Target: S1 motif domain-containing protein, from Streptomyces (possibly one domain of it): MRDAWTALKQEFPFGSEVTGTVDRVAPFGIFISIDGGRPGSAFADVAGMHHGGTDGSLVMWPEVGDPVTGVVVDHTDGHEQLKLHLR
Starting antibody, heavy-chain and light-chain variable domains: VH: QVQLVQSGAEVRKPGASTKVSCKASGYNFTSSPMHWVRQAPGQGLEWMGIINPNVGTTTYAQKLQGRVTMTRDTSTSTVYMELSSLRSEDTAVYYCARDEVGGGIYINAAAYWGQGTLVTVSS VL: QSVLTQPSSVSGTPGQRVTISCSGSSSINIDVTFNWYQQLPGTAPKLLIYGNNKRPSGVPDRFSGSKSGTSASLAISGLQSEDEADYYCAAIDEVLSTVVFGGGTKLTVL

Predicted starting complex, target first:
């Protein structure tokens, strides 16, 4: 049963703003821990981290432990993770 | 302009190791992941793995786990792929390939490819 | 054996529309996205389609991609002789940081 995942999706619908802490850095993106979810229950891919400028010229990879804020752009049911675009 | 320049062709004996380099230029080296993909003669593309050049984290294809190691040197903007315990079926052209990020377009796709490095394993 | 299955060959004549299928096995996560690559003889692969259905700059709009569940399709309309090449689908799992290629399809024109 996916009661926790269903609850997480209901708390954080598309377009909602989420704050969290970088849990780990993977080759395609970063995992983020948020209140109400398990460690690493949110993910931002490389494109979702390119919000530092409109031209995408600088990618600043956050480090483990850094606070981040993002907007929910997807619920990835296969992995039970929120997909974020960081601010 | 983005360029990925790979080290030259190699001939190795079974049981040896090979280490192929890929020097990147024309973009912020640490900004995007780098893939390694190989292609045996007359065969299809086989993904080997990916490295995050900023922190050096990797994921390898399951069938190569334990034999492949990918590293990078940020001071030279170079990634490396080392394959150990070589067999004849490891004979292939080895490509590095970079995901496209920056320039306002994100893609989850190897968009820029090196010229390829032929590694021949023969007894 | 293959996680992504493509037909080994497809043929058509100039001006036709052809499709190349890419069928995912039951092991593929529903969240994967699909890319397509064209490979001309003796060259490195060229990205043709990314994000299931998007074209990089410089790829003609007669190439189109689509995703249905864990499967993908590449369509080529207005087939031209220079389209003769090998075509590969790839499935990307962003969360696992993994990529898998299909076995490839040889497109023959004429």
């Amino acid at each position: 049963m996916r009661d926790a995942w269903t609850a997480l999706k209901q708390e954080f619908p598309f377009g909602s703003e989420v704050t969290g802490t970088v849990d780990r850095v993977a080759p395609f993106g970063i995992f983020i821990s948020i209140d109400g979810g398990r460690p690493g229950s949110a993910f931002a891919d490389v494109a979702g981290m390119h919000h530092g400028g409109t031209d995408g010229s600088l990618v600043m990879w956050p480090e483990v432990g850094d606070p981040v804020t993002g907007v929910v752009v997807d619920h990835t049911d296969g992995h039970e993770q929120l997909k974020l675009h960081l601010r | 302009q983005v360029q990925l320049v790979q080290s030259g062709a190699e001939v190795r004996k079974p049981g040896a190791s090979t280490k192929v380099s890929c020097k990147a230029s024309g973009y912020n080296f640490t900004s995007s992941p780098m893939h390694w993909v190989r292609q045996a003669p007359g065969q299809g593309l086989e993904w080997m793995g990916i490295i995050n050049p900023n922190v050096g984290t990797t994921t390898y294809a399951q069938k190569l786990q334990g034999r492949v190691t990918m590293t990078r040197d940020t001071s030279t903007s170079t990634v490396y792929m080392e394959l150990s315990s070589l067999r004849s079926e490891d004979t292939a052209v080895y490509y590095c390939a970079r995901d496209e990020v920056g320039g306002g377009i994100y893609i989850n796709a190897a968009a820029y490819w090196g010229q390829g490095t032929l590694v021949t394993v023969s007894s | 054996q293959s996680v992504l299955t493509q037909p080994s060959s497809v043929s058509g004549t100039p001006g036709q529309r052809v499709t190349i299928s890419c069928s995912g096995s039951s092991s593929i996560n529903i969240d994967v996205t699909f890319n397509w690559y064209q490979q001309l003889p003796g060259t490195a692969p060229k990205l043709l389609i990314y994000g299931n259905n998007k074209r990089p700059s410089g790829v003609p709009d007669r190439f189109s991609g689509s995703k249905s569940g864990t499967s993908a399709s590449l369509a080529i309309s207005g087939l031209q002789s220079e389209d003769e090449a090998d075509y590969y689908c790839a499935a990307i799992d962003e969360v696992l940081s993994t990529v898998v290629f299909g076995g490839g399809t040889k497109l023959t024109v004429l």

Every structure and every binding outcome described here came from a structure prediction model; nothing was measured. Residues are numbered sequentially along each chain.

### Variant 1: heavy-chain N52G, light-chain D31P

The first variant paired N52G, in the second heavy-chain loop (CDR-H2), with D31P, in the first light-chain loop (CDR-L1). In the starting design, the side chain of heavy-chain Asn52 hydrogen-bonded to the backbone of the target's Ala26 and rested against Pro27 and Trp61. Light-chain Asp31 bonded to the backbone of Gly78 and His79 and touched Thr76.

Introducing N52G and D31P was predicted to lower binding to the target by a large margin, so the starting design remained the running best. The model could not place either new residue reliably. A likely reason is that glycine and proline both lack a side chain able to replace the lost hydrogen bonds.

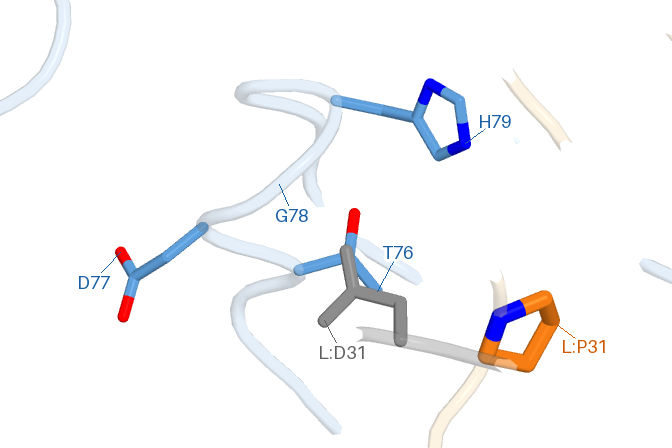
Light-chain D31P, with the variant laid onto the earlier design's pose, near target residues Thr76, Asp77, Gly78 and His79; the old side chain is gray, the new one orange and the target blue. Throughout, dashed lines are the polar contacts of just the one model drawn; the text follows the consensus of the predictions, so the two can differ.

### Variant 2: heavy-chain S31N, E100D and A109G, light-chain V95P

Four mutations came next. Heavy-chain Ser31, in CDR-H1, lay against the target's Val59, while Glu100 and Ala109, in CDR-H3, had no lasting contact. Light-chain Val95, in CDR-L3, sat among Phe31, Phe43, His79 and Gln81.

Introduced into this binder, the set was computed to be a neutral change for binding, and the running best stayed as it was. Asn31 still met Val59, and Pro95 kept all four of valine's neighbors. Proline is also compact and largely nonpolar, which probably let it fill the same place.

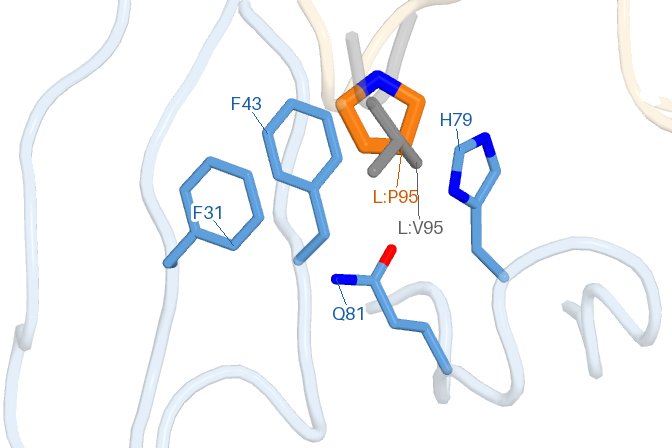
Light-chain V95P beside target residues Phe31, Phe43, His79 and Gln81.

### Variant 3: heavy-chain S31N, T57V

S31N was tried again on the starting design, now with T57V in CDR-H2. Ser31 touched Val59 as before, and Thr57 made only marginal contact with the target's Val25, Ala26 and Pro27.

From what the model says, S31N with T57V likely enhanced binding, and both mutations were carried forward. The Asn31 side chain now hydrogen-bonded to the backbone of Gly56, Ser57 and Val59, and Val57 settled firmly against Val25, Ala26 and Pro27. Valine's nonpolar side chain plausibly suits that patch better than threonine's hydroxyl, though the pair was not separated here.

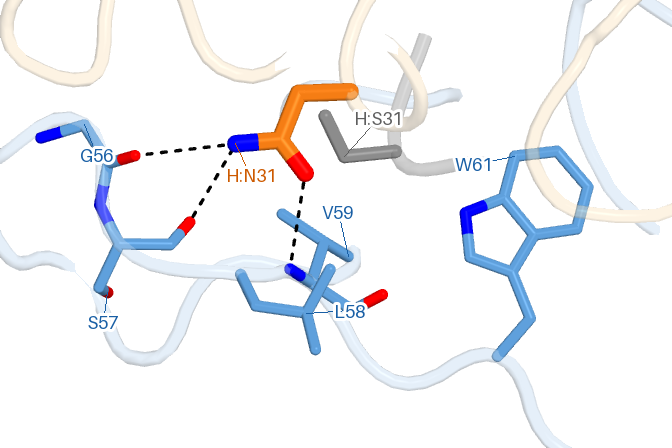
Heavy-chain S31N near target residues Gly56, Ser57, Leu58, Val59 and Trp61.

### Variant 4: light-chain D31T, E94A

Both mutations fell in the light-chain. Asp31 bonded to the backbone of the target's Gly78 and His79 and also touched Thr76. Glu94, in CDR-L3, formed a salt bridge with Lys83 and met Phe28 and Phe43, but lay close to Asp45, which carries the same charge.

The logged outcome for D31T with E94A was a binder likely looser than the running best, which was kept. Thr31 still touched Thr76 and Gly78 but lost the hydrogen bonds, and Ala94 had only faint contact with the two phenylalanines. The loss of a charged side chain at both positions may explain the result; the variant does not show which mattered more.

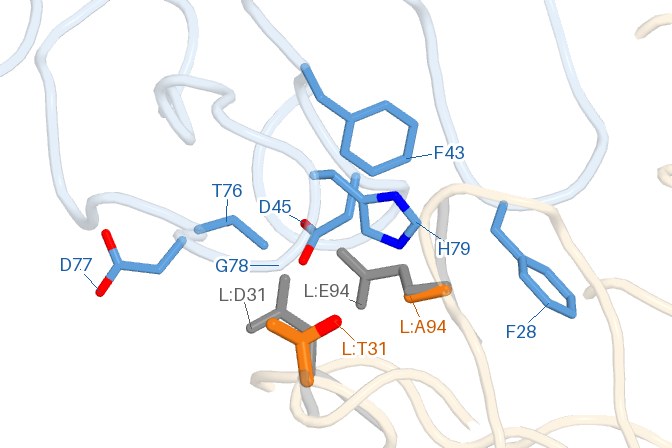
Light-chain D31T and E94A near target residues Phe28, Phe43, Asp45, Thr76, Asp77, Gly78 and His79.

### Variant 5: heavy-chain P33F, light-chain L96H

Heavy-chain Pro33, in CDR-H1, rested on the target's Val46. Light-chain Leu96, in CDR-L3, rested on His79.

Should the binder carry P33F and L96H, its affinity for the target was predicted to fall, and neither was kept. Phe33 actually reached more of the target, touching Pro27, Phe28 and Val46, while His96 nearly lost His79. Nearby, heavy-chain Val55 came away from Val25, and Tyr106 from Phe28. The bulk of phenylalanine may have disturbed these neighbors.

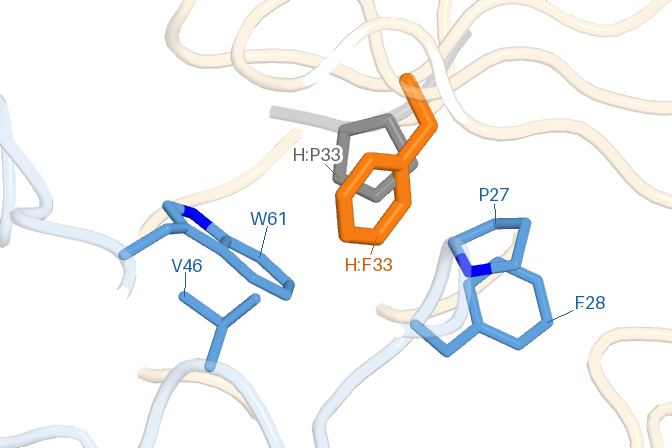
Heavy-chain P33F near target residues Pro27, Phe28, Val46 and Trp61.

### Variant 6: heavy-chain N108F, light-chain I30V

Heavy-chain Asn108, in CDR-H3, sat against the target's Phe28. Light-chain Ile30, in CDR-L1, only grazed Gly78.

N108F with I30V on the target was a probable impairment by the model's reckoning, and the running best held. Val30 behaved much like isoleucine, but Phe108 had no steady partner, and light-chain Ile92 also lost Phe28. The larger aromatic ring probably did not fit where asparagine had.

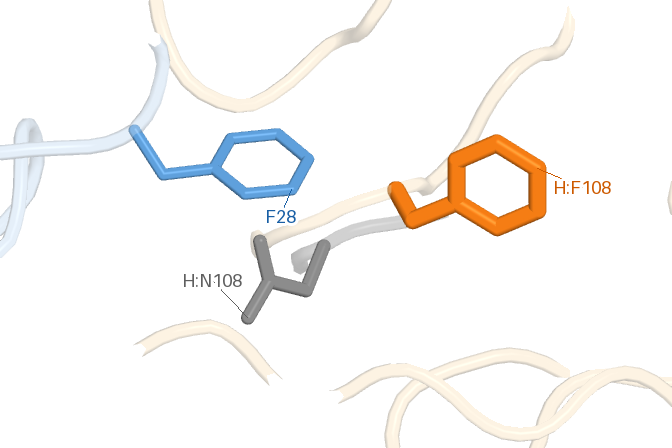
Heavy-chain N108F beside target residue Phe28.

### Variant 7: heavy-chain T59I, V101R

Thr59, in CDR-H2, made slight contact with the target's Pro27. Val101, in CDR-H3, packed against Val46.

Introducing T59I and V101R was predicted to lower binding to the target, so both were dropped. Yet Ile59 gained a firm contact with Pro27, and Arg101 touched both Phe28 and Val46. The new contacts alone do not explain the decline. Elsewhere, Asn31 lost its bond to the backbone of Ser57, and Pro33 lost Val46. Placing a charged side chain against nonpolar residues may also have carried a cost.

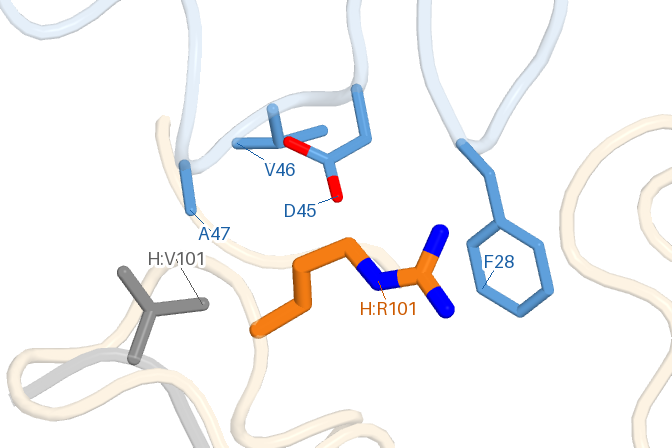
Heavy-chain V101R, with the old binder laid onto the new pose, near target residues Phe28, Asp45, Val46 and Ala47.

### Variant 8: heavy-chain P33L, P53A

Position 33 was revisited, this time with leucine. Pro33 still rested on the target's Val46, and Pro53, in CDR-H2, had no steady contact.

Introduced into this binder, P33L with P53A was computed to be an improvement for binding, and both became part of the running best. Leu33 moved onto Pro27 and Phe28, while Ala53 remained without a partner. Leucine is nonpolar and smaller than phenylalanine, so it may cover this greasy surface with less disturbance. Some contacts were lost nonetheless, including those of Asn54 with Trp61 and Val55 with Val25.

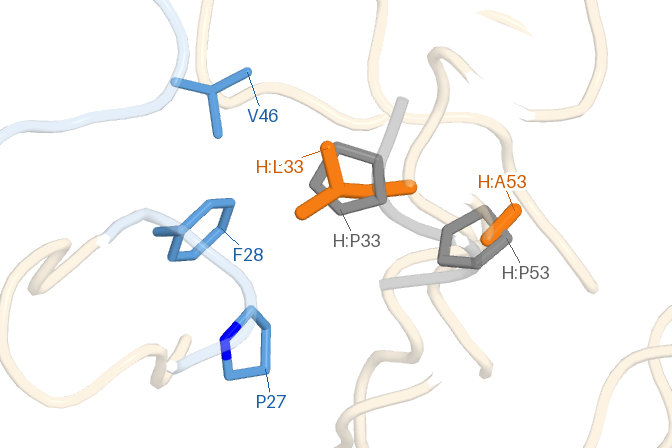
Heavy-chain P33L and P53A near target residues Pro27, Phe28 and Val46.

### Variant 9: heavy-chain G102W, light-chain E94F

Heavy-chain Gly102, in CDR-H3, touched nothing steadily. Light-chain Glu94 kept its salt bridge with the target's Lys83, its contact with Phe43, and its uneasy closeness to Asp45.

From what the model says, G102W with E94F likely had no effect on binding, and the running best was unchanged. Trp102 found no steady partner. Phe94 gave up the salt bridge but packed on Phe28, an aromatic contact that may have offset the loss.

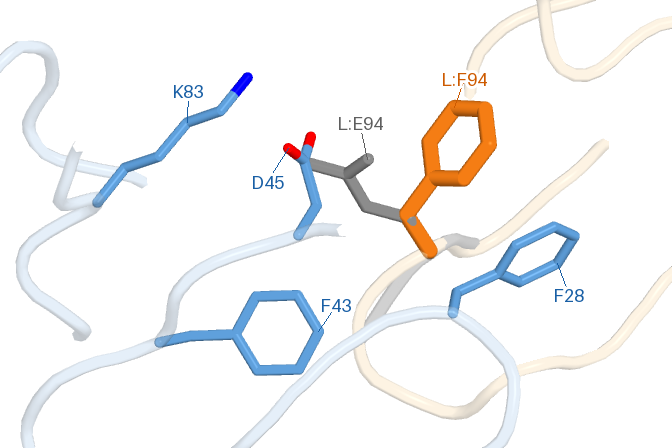
Light-chain E94F near target residues Phe28, Phe43, Asp45 and Lys83.

### Variant 10: light-chain E94R, S97A

Glu94 was changed again, now with reversed charge. Its neighbor in CDR-L3, Ser97, hydrogen-bonded through its side chain to the backbone of the target's Phe28 and touched Pro27.

The logged outcome for E94R with S97A was a binder likely looser than the running best, and neither mutation was kept. Arg94 formed a salt bridge with Asp45 and touched Phe28, but the one with Lys83 was gone. Ala97 stayed against Pro27 and Phe28 without the hydrogen bond, which alanine's side chain cannot form. That loss may have outweighed the new charge pairing.

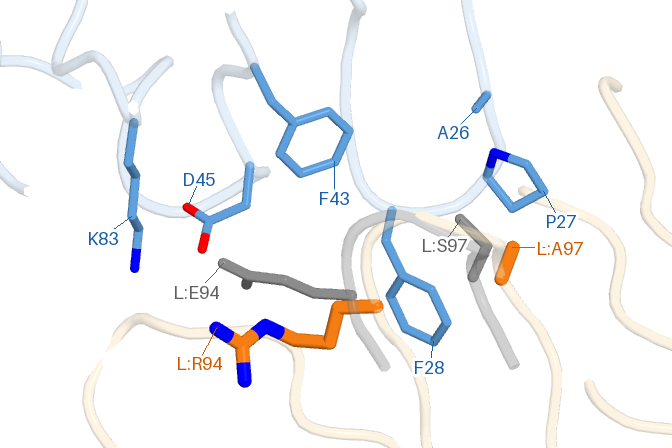
Light-chain E94R and S97A near target residues Ala26, Pro27, Phe28, Phe43, Asp45 and Lys83.

### Variant 11: heavy-chain T30L, light-chain I92T

Heavy-chain Thr30, in CDR-H1, only brushed the target's Leu58. Light-chain Ile92, in CDR-L3, lay against Phe28.

Should the binder carry T30L and I92T, its affinity for the target was predicted to rise, and both were carried forward. Leu30 now packed on Leu58, a plausible gain from matching one nonpolar side chain with another. Thr92 held on to Phe28. Asn54 and Val55 also regained Trp61 and Val25, respectively.

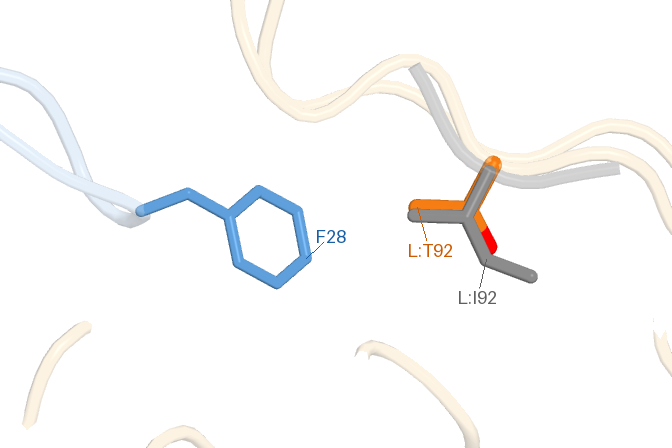
Light-chain I92T beside target residue Phe28.

### Variant 12: heavy-chain V55P, D99T, E100D, N108K

Four heavy-chain mutations were combined. Val55, in CDR-H2, touched the target's Val25 and Trp61. In CDR-H3, Asp99 barely met Phe28, Glu100 met nothing steadily, and Asn108 lay on Phe28.

V55P, D99T, E100D and N108K on the target made a probable improvement in the model's view, and all four joined the running best. Lys108 kept Phe28 and added a salt bridge with Asp45, a sensible match of opposite charges. Pro55 kept Trp61 but gave up Val25, and Val101 now reached Thr54. The lysine offers the clearest reason, but the four were never tested apart.

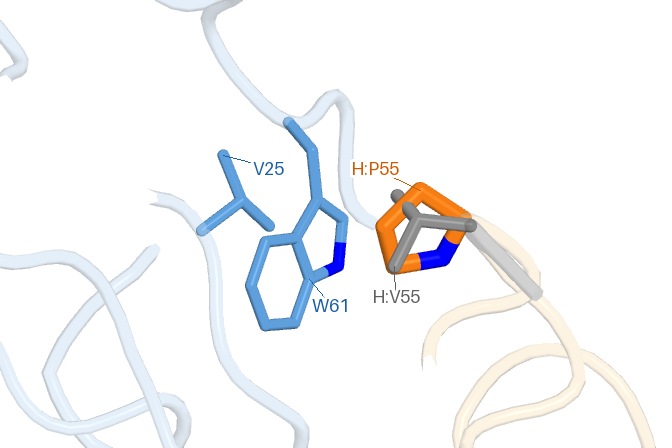
Heavy-chain V55P near target residues Val25 and Trp61.

### Variant 13: heavy-chain N52D, P55G

Both positions lie in CDR-H2. The Asn52 side chain now bonded to the backbone of the target's Pro27, and Pro55 packed on Trp61.

Introducing N52D and P55G was predicted to lower binding to the target, so the running best stood. Asp52 scarcely touched Pro27, and Gly55 had no steady contact. Glycine has no side chain to cover tryptophan, and aspartate did not replace asparagine's hydrogen bond; either loss could have contributed.

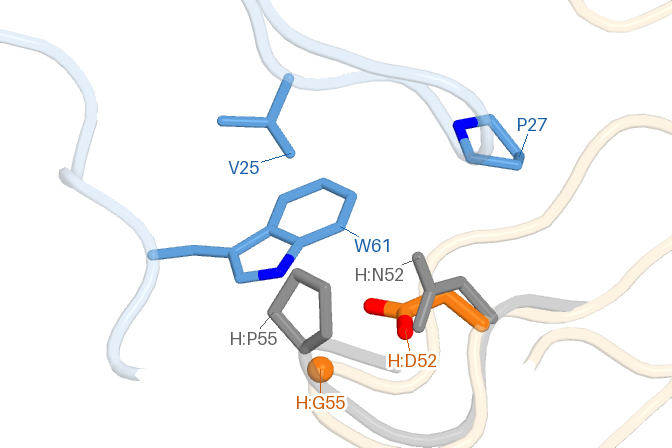
Heavy-chain N52D and P55G near target residues Val25, Pro27 and Trp61.

### Variant 14: heavy-chain N28H, L33V

Both mutations were in CDR-H1. The Asn28 side chain bonded to the backbone of the target's Gly53, and Leu33 covered Pro27 and Phe28.

Introduced into this binder, N28H with L33V was computed to be a severe setback for binding, and neither was kept. His28 bonded to the backbone of Gly56 instead, while Val33 kept Phe28 but lost Pro27. Valine's shorter side chain probably covers less of the surface, though that alone hardly accounts for so large a drop.

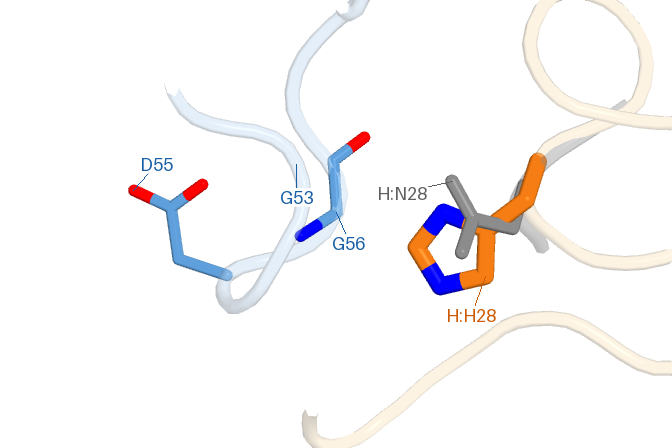
Heavy-chain N28H near target residues Gly53, Asp55 and Gly56.

### Variant 15: heavy-chain N31Q, N54L

Asn31 bonded through its side chain to the backbone of the target's Ser57 and Val59. Asn54, in CDR-H2, bonded through its side chain to the backbone of Val59 and through its own backbone to Trp61.

From what the model says, N31Q with N54L likely had no effect on binding, and the running best was retained. Gln31 bonded to the backbone of Gly52 and Gly56 instead, while Leu54 packed on His51, Leu58, Met60 and Trp61. New nonpolar contacts may have balanced the lost hydrogen bonds.

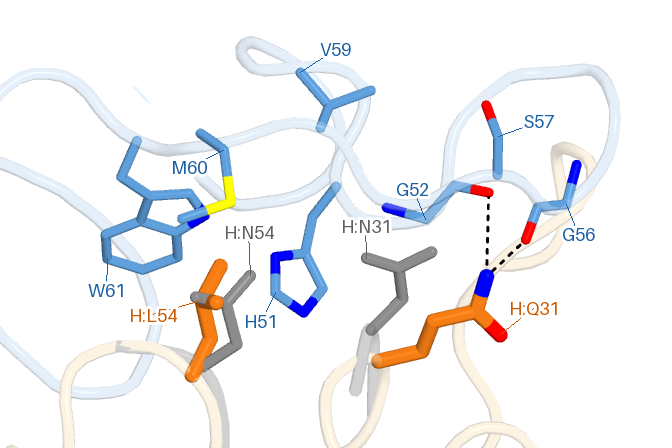
Heavy-chain N31Q and N54L near target residues His51, Gly52, Gly56, Ser57, Val59, Met60 and Trp61.

### Variant 16: heavy-chain N54R, light-chain N29T

Asn54 still held the target's Val59 and Trp61 as before. Light-chain Asn29, in CDR-L1, bonded through its side chain to the backbone of Gly78 and touched His79.

The logged outcome for N54R with N29T was a binder likely looser than the running best, which was kept. Arg54 packed on Trp61 but lost both hydrogen bonds, and Thr29 hardly met Gly78 or His79. Losing polar contacts on both chains is a plausible cause.

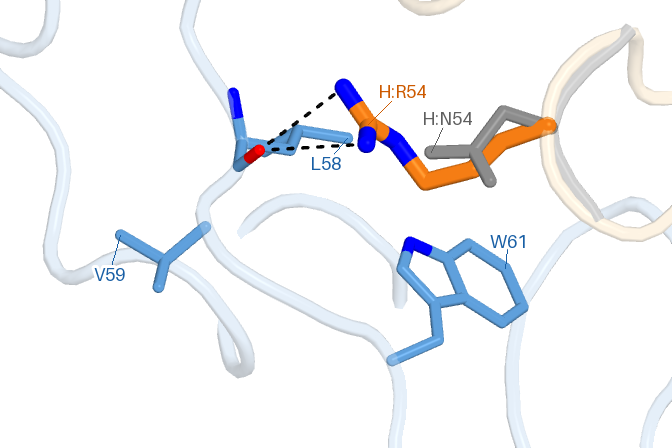
Heavy-chain N54R near target residues Leu58, Val59 and Trp61.

### The design that came out ahead

The overall best was the twelfth variant, predicted to bind far better than the starting design. It carried heavy-chain T30L, S31N, P33L, P53A, V55P, T57V, D99T, E100D and N108K, and light-chain I92T.

Final antibody, heavy-chain and light-chain variable domains: VH: QVQLVQSGAEVRKPGASTKVSCKASGYNFLNSLMHWVRQAPGQGLEWMGIINANPGVTTYAQKLQGRVTMTRDTSTSTVYMELSSLRSEDTAVYYCARTDVGGGIYIKAAAYWGQGTLVTVSS VL: QSVLTQPSSVSGTPGQRVTISCSGSSSINIDVTFNWYQQLPGTAPKLLIYGNNKRPSGVPDRFSGSKSGTSASLAISGLQSEDEADYYCAATDEVLSTVVFGGGTKLTVL

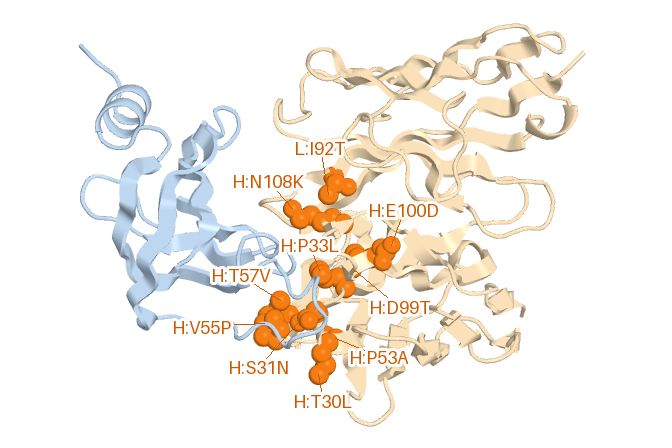
The whole final complex, with the target in pale blue, the binder in pale orange, and the side chains that differ from the start as orange spheres.

### What this target wants from a binder

The predictions favored nonpolar heavy-chain side chains of the right size over the target's greasy surface: Leu30 on Leu58, Leu33 on Pro27 and Phe28, and Val57 on Val25, Ala26 and Pro27. At position 33, leucine appeared in an improved design, while the phenylalanine and valine variants both fell, though each carried a second mutation.

Polar side chains mattered where the target offers its backbone. Heavy-chain Asn52 looked worth keeping, since the glycine and aspartate variants both declined. So did light-chain Asp31, whose proline and threonine variants did too. Light-chain Asn29 and Ser97 merit the same caution on thinner evidence. Heavy-chain positions 31 and 54 were more forgiving: glutamine and leucine there, tried together, were predicted to hold binding steady, whereas arginine at 54 came with a loss.

Charge appeared to help only in the right place. Lys108 paired with Asp45 in an improved design, while phenylalanine there came with a loss. Arginine at heavy-chain position 101 or light-chain position 94 came with losses, even though Arg94 also paired with Asp45. Light-chain position 94 remains unsettled, because phenylalanine was tolerated there.

The predictions therefore favor keeping the backbone-bonding side chains, covering the nonpolar patch with medium-sized residues, and placing a positive charge at heavy-chain position 108. They advise against glycine at contact positions and against bulk or charge that gains one contact while unsettling its neighbors. Because most mutations were tested in company, these remain leads to be tested singly.